# A Strand-Pairing Minibinder on a DUF5666 Protein

## The target and its site

The target is a DUF5666 domain-containing protein from Flavobacteriales; the sequence shown may be only one domain of it. The binder is a minibinder of 67 residues.

Target sequence: MKYLFLLITLCCFGIGQSQESNIYSKFKTGKFSYEGNSGKVEIIRTEKKNIEIFNNGKSKLINEIKWINDSTYILTHKKSINASGCLDKGDWVKSTIIKVDGNSYTIKAISNKCGEGQTVIHKTE

Starting binder sequence: QAADVSPDEEFAPFGGQFKLEQVTMTAEQARRYLDFLRRAKAAGLATPENLATERRLEAELRRLEAQ

The site combines strands and loops. Target Asn82 and Ser84 offer backbone for strand pairing, while Val93, Ala109 and Ile110 give a greasy patch. Charge comes from Lys58, Lys113, Glu35 and Asp88. The starting binder lays strand 1 along Asn82 and Ser84, sets Phe14 on the greasy patch, and leans helix 1 towards Cys86 and Asp88.

Every structure and binding effect here is computed; none has been measured in a laboratory. Each round changes the working design, the best one so far.

## Strand 1 and the loop after it

Round 1. Choose one label for E10A and A12R in strand 1 together with F18Y in the following loop: beneficial, detrimental, or neutral.

Prediction: Detrimental, by a wide margin; the starting design stays. Glu10 bonds and packs on target Ser38, Ala12 pairs by backbone with Ser84, and Phe18 packs around Tyr34 and Ile107. The model finds no trustworthy placement for the variant, so its new contacts are unknown. Large, charged Arg12 may not suit a spot held by small alanine, but the substitutions are not separated.

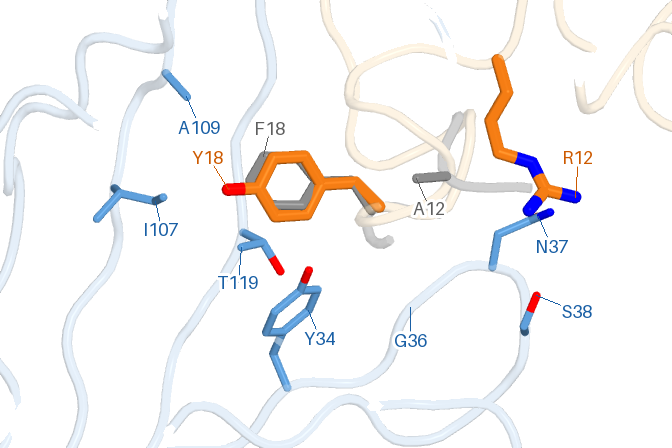
F18Y and A12R near target Tyr34, Asn37, Ser38 and Ile107, with old side chains gray, new ones orange and target residues blue. Throughout, dashed lines are the polar contacts of just the one model drawn; the description keeps to bonds found in a majority of the models.

Round 2. Is this binder improved by A12W in strand 1, F18I in the loop and R39N in helix 1?

Prediction: It appears not; binding worsens greatly, and the starting design stays. Ala12 pairs with target Ser84 and Phe18 packs on Tyr34, Ile107 and Thr119, whereas Arg39 has no steady target contact. Again the variant's placement is unreliable. One plausible reason is that isoleucine lacks the aromatic ring Phe18 packs with, though bulky Trp12 could equally matter.

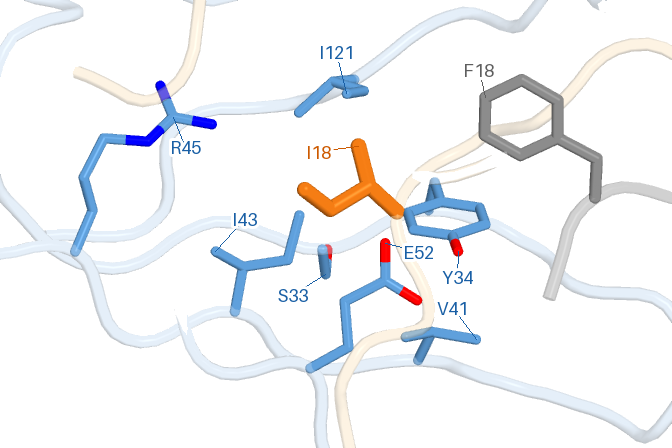
F18I laid onto the earlier design's pose, near target Tyr34, Val41, Ile43 and Glu52.

Round 3. Say we engineered P13L, in the loop after strand 1, and A40K, in helix 1, into the binder. Gain, loss, or no real change in binding?

Prediction: Gain, a plain one, and both substitutions are carried forward. Residue 13 packs on target Asn37 before and after, and residue 40 has no steady contact either way. Nearby, Ser6 and Asp8 gain hydrogen bonds to Asn82, while Asp8 loses its backbone bond to Ser59. The new bonds may help, but nothing shows which substitution matters.

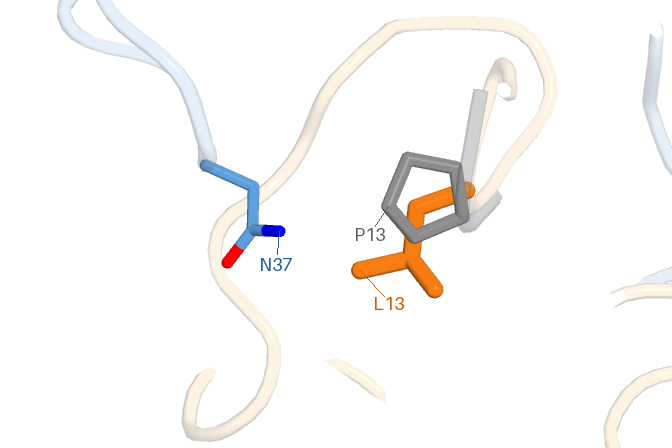
P13L beside target Asn37.

Round 4. State whether K19A and Q22G, both in the loop before strand 2, are favourable or unfavourable for binding.

Prediction: Unfavourable, strongly so; the working design is unchanged. Lys19 packs on target Glu35 and Gly36, and Gln22 pairs by backbone with Gln118. The variant gets no dependable placement. Both replacements are much smaller, so lost side-chain surface is a possible cause, shared between them in unknown proportion.

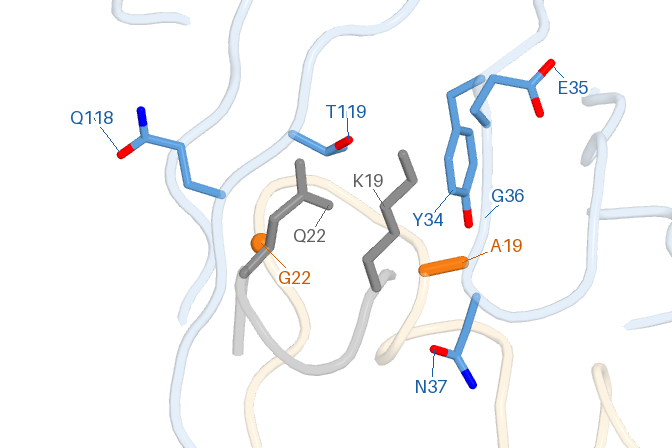
Q22G and K19A laid onto the earlier design's pose, near target Glu35, Gly36, Gln118 and Thr119.

Round 5. Choose one label for S6A near the start of the chain, Q17S in the loop and Q29N in helix 1: beneficial, detrimental, or neutral.

Prediction: Beneficial, plainly, and all three join the working design. Ala6 gives up a hydrogen bond to target Asn82. Ser17 keeps its backbone bonds to Tyr34 and Asn37 but loses the bond to Ser38 and packing on Val41. Asn29 still packs on Cys86, and adds packing on Cys114 and a bond to its backbone. That polar gain may offset the losses, but the three are not separated.

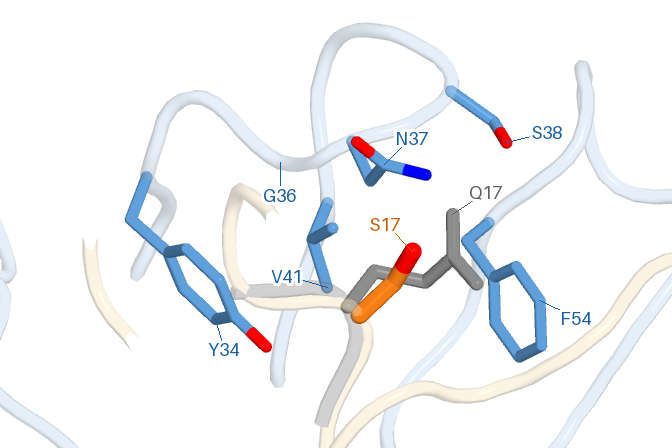
Q17S near target Tyr34, Asn37, Ser38, Val41 and Phe54.

Round 6. Is this binder improved by E10S in strand 1 and R32F in helix 1?

Prediction: It appears not; binding worsens greatly, and neither is kept. Glu10 bonds to target Ser38 and packs on Phe54 and Asn55. Arg32 forms a salt bridge with Asp88 and packs on Cys86, despite sitting near the like-charged Lys113. The variant has no reliable placement. Phenylalanine carries no charge to answer Asp88, a likely but unproven part of the loss.

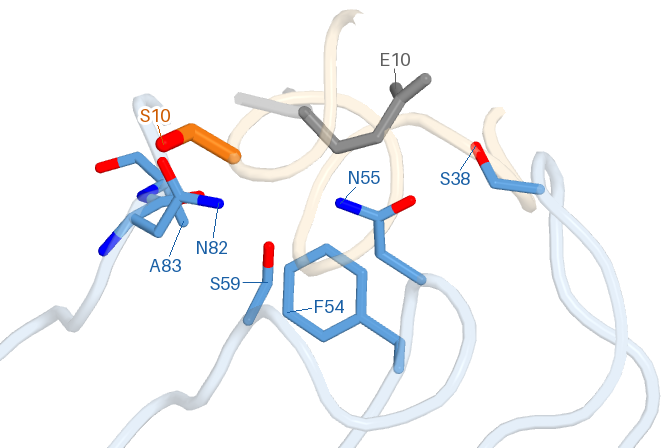
E10S laid onto the earlier design's pose, near target Ser38, Phe54, Asn55 and Asn82.

## The Phe14 patch and strand 2

Round 7. Say we engineered F14W, in the loop after strand 1, into the binder. Gain, loss, or no real change in binding?

Prediction: Loss, a large one, and Phe14 stays. Trp14 keeps every packing partner of Phe14, including target Val93, Ala109 and Ile110, and adds Gly117. Elsewhere, Ser17 stops packing on Phe54 and Thr26 loses its backbone bond with Cys114. Tryptophan's larger ring system may disturb the fit, since its own contacts show no deficit.

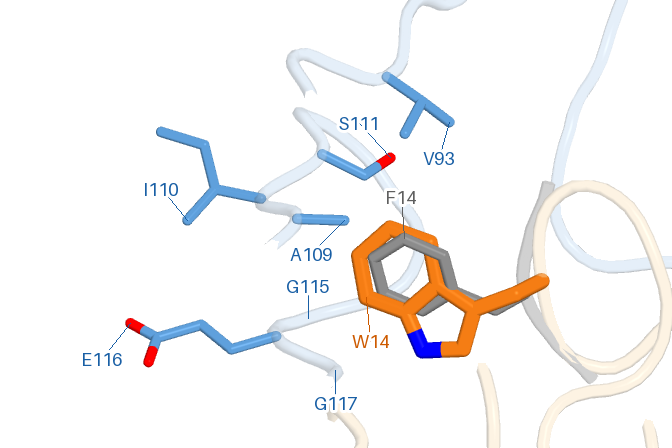
F14W near target Val93, Ala109, Ile110, Ser111 and Gly117.

Round 8. State whether V23Y, in strand 2, is favourable or unfavourable for binding.

Prediction: Unfavourable, strongly; Val23 is retained. Valine only grazes target Cys114, Glu116 and Gly117, while Tyr23 packs on Cys114, Gly115 and Glu116 and bonds to the backbone of Cys114. Yet Ser17, Phe18 and Lys19 lose packing on Phe54, Tyr34 and Glu35. The much bigger side chain may unsettle that neighbouring loop.

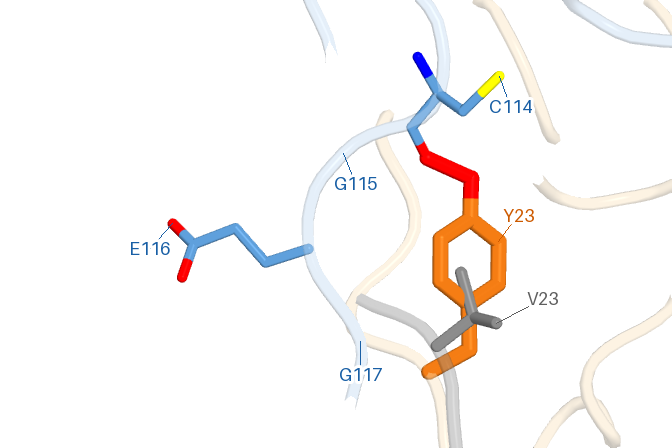
V23Y near target Cys114, Gly115, Glu116 and Gly117.

## Strand 1 again, and the turn into strand 2

Round 9. Choose one label for E10I in strand 1: beneficial, detrimental, or neutral.

Prediction: Neutral; the working design keeps Glu10. Ile10 loses the bond to target Ser38 and the backbone pairing with Asn82, but still packs on Phe54 and Asn55 and pairs with Ser84. Asp8 also regains a salt bridge with Lys58. Isoleucine's greasy side chain suits Phe54, which may balance the lost polar contacts.

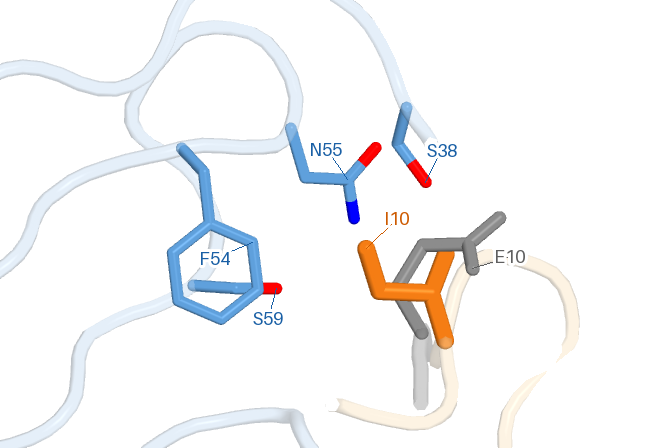
E10I near target Ser38, Phe54, Asn55 and Ser59.

Round 10. Is this binder improved by E10K and F11L in strand 1, with K19Y in the loop?

Prediction: It appears not; binding worsens greatly, and the working design stands. Glu10 contacts target Ser38 and Phe54, Phe11 packs on Ser84 and Gly85, and Lys19 packs on Glu35 and Gly36. No dependable placement emerges for the variant. Leucine lacks the aromatic face of Phe11, one possible factor among three.

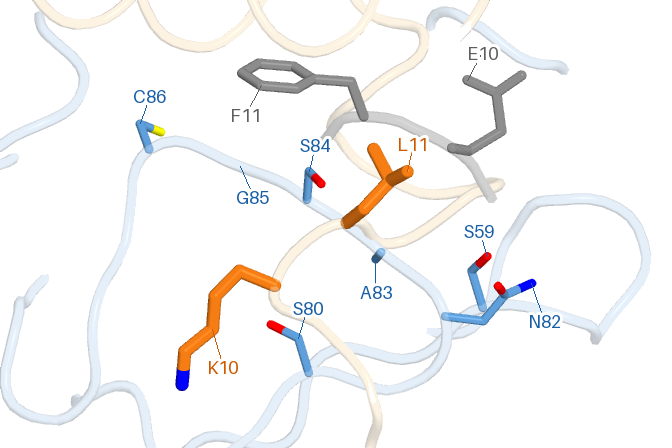
E10K and F11L laid onto the earlier design's pose, near target Asn82, Ser84, Gly85 and Cys86.

Round 11. Say we engineered M25L, at the end of strand 2, into the binder. Gain, loss, or no real change in binding?

Prediction: Loss, of plain size, so Met25 remains. Methionine merely grazes target Cys114, and leucine has no steady contact. Farther off, Lys19 loses packing on Glu35, Leu20 its backbone bond to Asn37, and Thr26 its bond to the backbone of Lys113. These losses match the outcome, but why so mild a swap causes them is unclear.

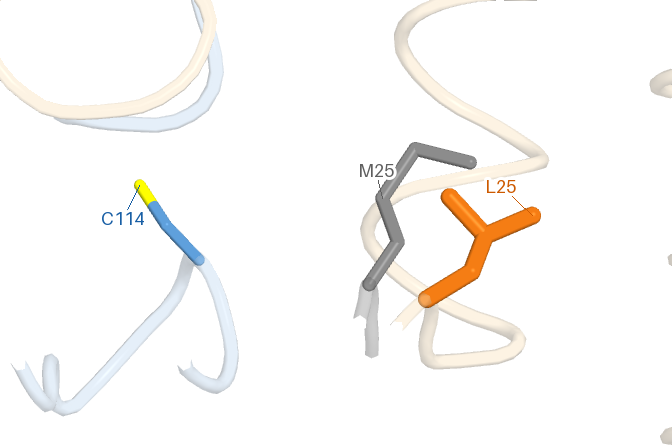
M25L near target Cys114.

Round 12. State whether K19E, L20W and Q22R, all in the loop before strand 2, are favourable or unfavourable for binding.

Prediction: Neither; the set looks neutral and is not carried forward. Glu19 keeps target Gly36 but loses packing on Glu35, and Trp20 loses the backbone bond to Asn37. Arg22 keeps its backbone pairing with Gln118 and newly packs on Gln118 and Thr119. Arginine's longer side chain may compensate for the other losses.

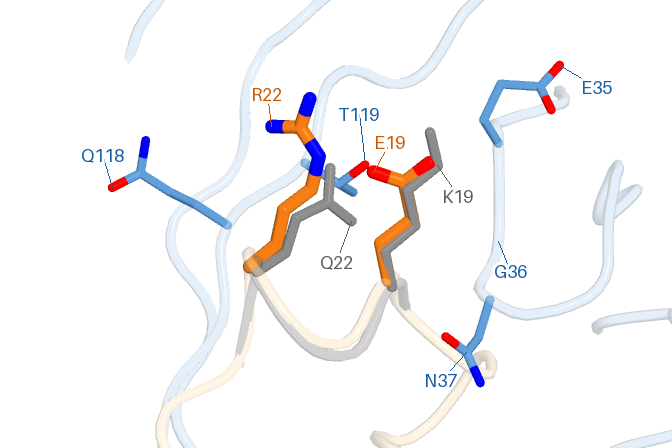
Q22R and K19E near target Glu35, Gly36, Gln118 and Thr119.

## Loop ends and helices

Round 13. Choose one label for L20G in the loop and N29F in helix 1: beneficial, detrimental, or neutral.

Prediction: Detrimental, plainly; both are dropped. Gly20 loses the backbone bond to target Asn37. Phe29 still packs on Cys86 and Cys114 but cannot replace asparagine's side-chain bond to the Cys114 backbone. Ser17 also loses its backbone bonds to Tyr34 and Asn37. The missing polar group at 29 may contribute, but the pair is not separated.

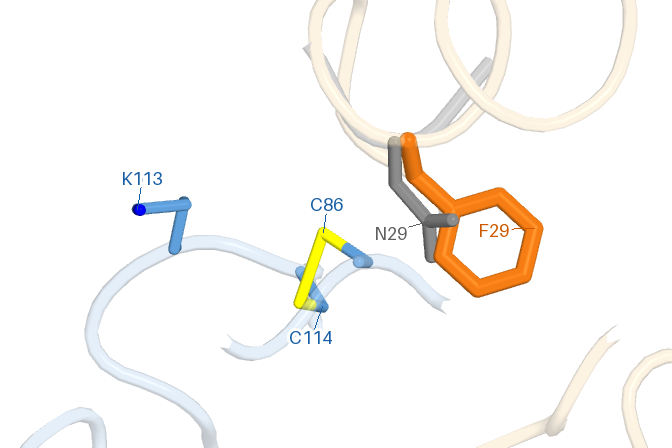
N29F near target Cys86, Lys113 and Cys114.

Round 14. Is this binder improved by A6N, near the start of the chain?

Prediction: It appears not; nothing really changes, and Ala6 stays. Alanine barely meets target Asn82, whereas Asn6 hydrogen-bonds to it. In exchange, Asp8 loses its own bonds to Asn82, though it gains a salt bridge with Lys58. The polar side chain may simply take over a partner already in use.

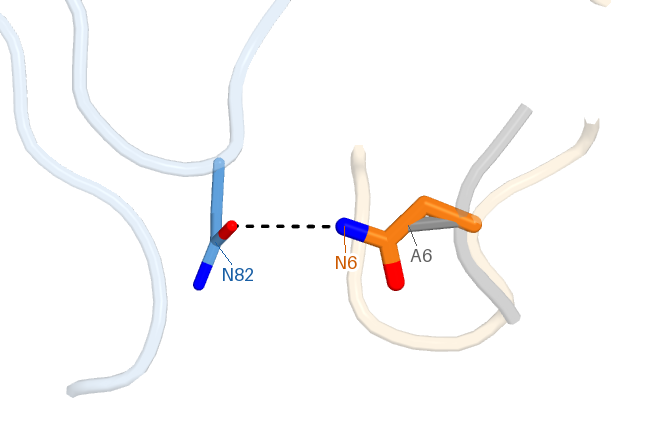
A6N near target Asn82.

Round 15. Say we engineered A12V, in strand 1, and R32H, in helix 1, into the binder. Gain, loss, or no real change in binding?

Prediction: Loss, a large one, and neither is kept. Val12 holds its pairing with target Ser84 and its packing on Leu61, and adds Phe54. His32 retains no steady contact, giving up the salt bridge with Asp88, the packing on Cys86 and the bond to the Gly85 backbone. Histidine's smaller, weaker positive character may explain this, though Val12 is not cleared.

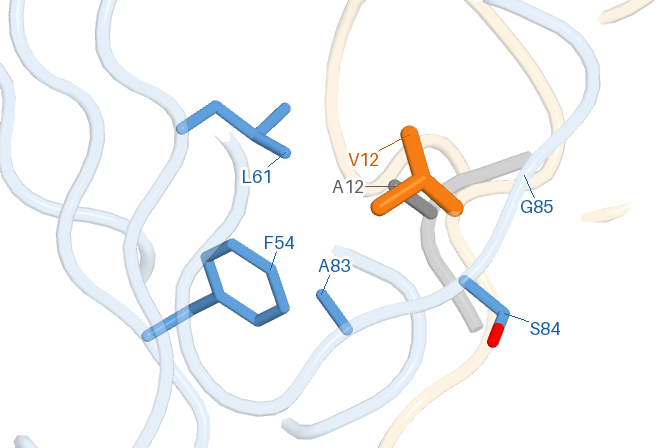
A12V near target Phe54, Leu61, Ala83 and Ser84.

Round 16. State whether N50D, in helix 2, is favourable or unfavourable for binding.

Prediction: Favourable, plainly, and Asp50 enters the working design. Neither residue has a steady target contact. Elsewhere, Phe18 gains packing on target Gln118, while Thr26 loses its backbone bond with Cys114 and Arg32 its bond to the Gly85 backbone. These mixed shifts do not explain the gain.

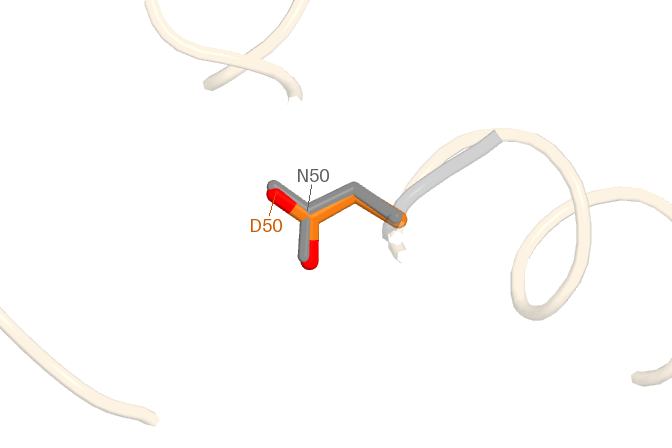
N50D, with no target residue close enough to be drawn.

Round 17. Choose one label for E28N, N29L and R32N, all in helix 1: beneficial, detrimental, or neutral.

Prediction: Detrimental, by a wide margin; the working design holds. Asn28 trades packing on target Lys113 for a bond to its backbone. Leu29 loses Cys114 and keeps Cys86. Asn32 also keeps Cys86 but loses the salt bridge with Asp88. Uncharged asparagine cannot supply that bridge, a probable contributor within an unseparated set.

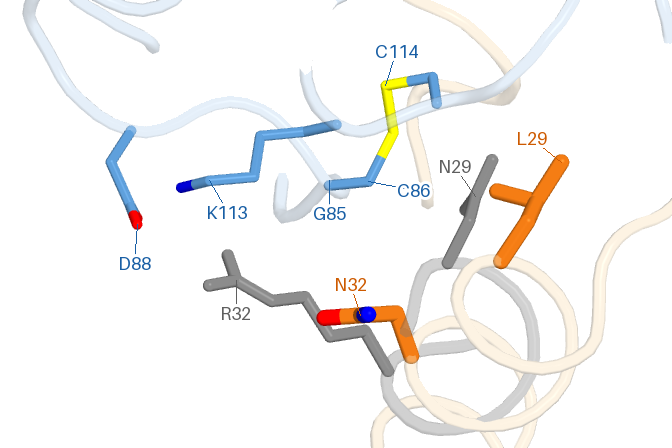
R32N and N29L near target Cys86, Asp88, Lys113 and Cys114.

## Strand 2 again

Round 18. Is this binder improved by V23I and T24V, side by side in strand 2?

Prediction: It appears not; binding plainly worsens, and both are dropped. Ile23 still only grazes target Glu116 and Gly117, now with Cys114 as well, and Val24 keeps the backbone pairing with Glu116. Away from the change, Glu9 loses its bond to the Ser84 backbone and Glu10 its packing on Ser38. The local contacts give no clear reason.

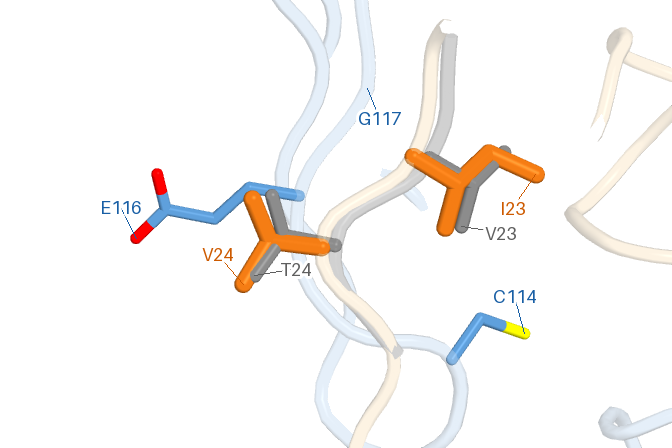
T24V and V23I near target Cys114, Glu116 and Gly117.

## The overall best and what the target wants

The best design carries P13L, A40K, S6A, Q17S, Q29N and N50D, and is predicted to bind far better than the start.

Final binder sequence: QAADVAPDEEFALFGGSFKLEQVTMTAENARRYLDFLRRKKAAGLATPEDLATERRLEAELRRLEAQ

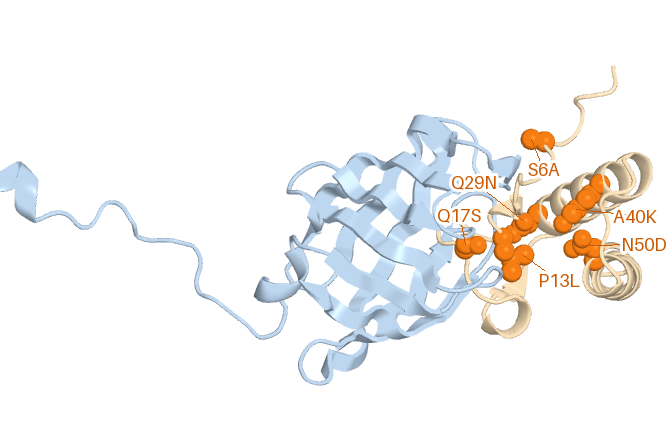
The whole final complex, with the target pale blue, the binder pale orange, and side chains that differ from the start as orange spheres.

The predictions favor a binder whose strand 1 pairs with target Asn82 and Ser84, and whose strand 2 pairs with Glu116. At position 10, glutamate and isoleucine score alike, so its charge seems dispensable; the alanine, serine and lysine versions failed only in company. At 12, keep small alanine: arginine, tryptophan and valine all sat in losing sets, though none was tried alone.

Phenylalanine is the choice at 14, on the greasy patch, where tryptophan alone is predicted to be much worse. Phenylalanine is also the safer choice at 11 and 18, with less certainty. In strand 2, keep Val23 and Met25, since V23Y and M25L each lose alone.

On helix 1, position 32 wants a positive side chain facing Asp88; phenylalanine, histidine and asparagine all appeared in heavy losses, always with partners. Asparagine at 29 suits Cys114, while its phenylalanine and leucine versions came in losing sets. Position 6 tolerates alanine or asparagine. Positions 19, 20 and 22 accept one combined change, but avoid trimming 19 and 22 together. Finally, N50D is a reminder that a predicted gain can come from outside the interface, without a visible reason.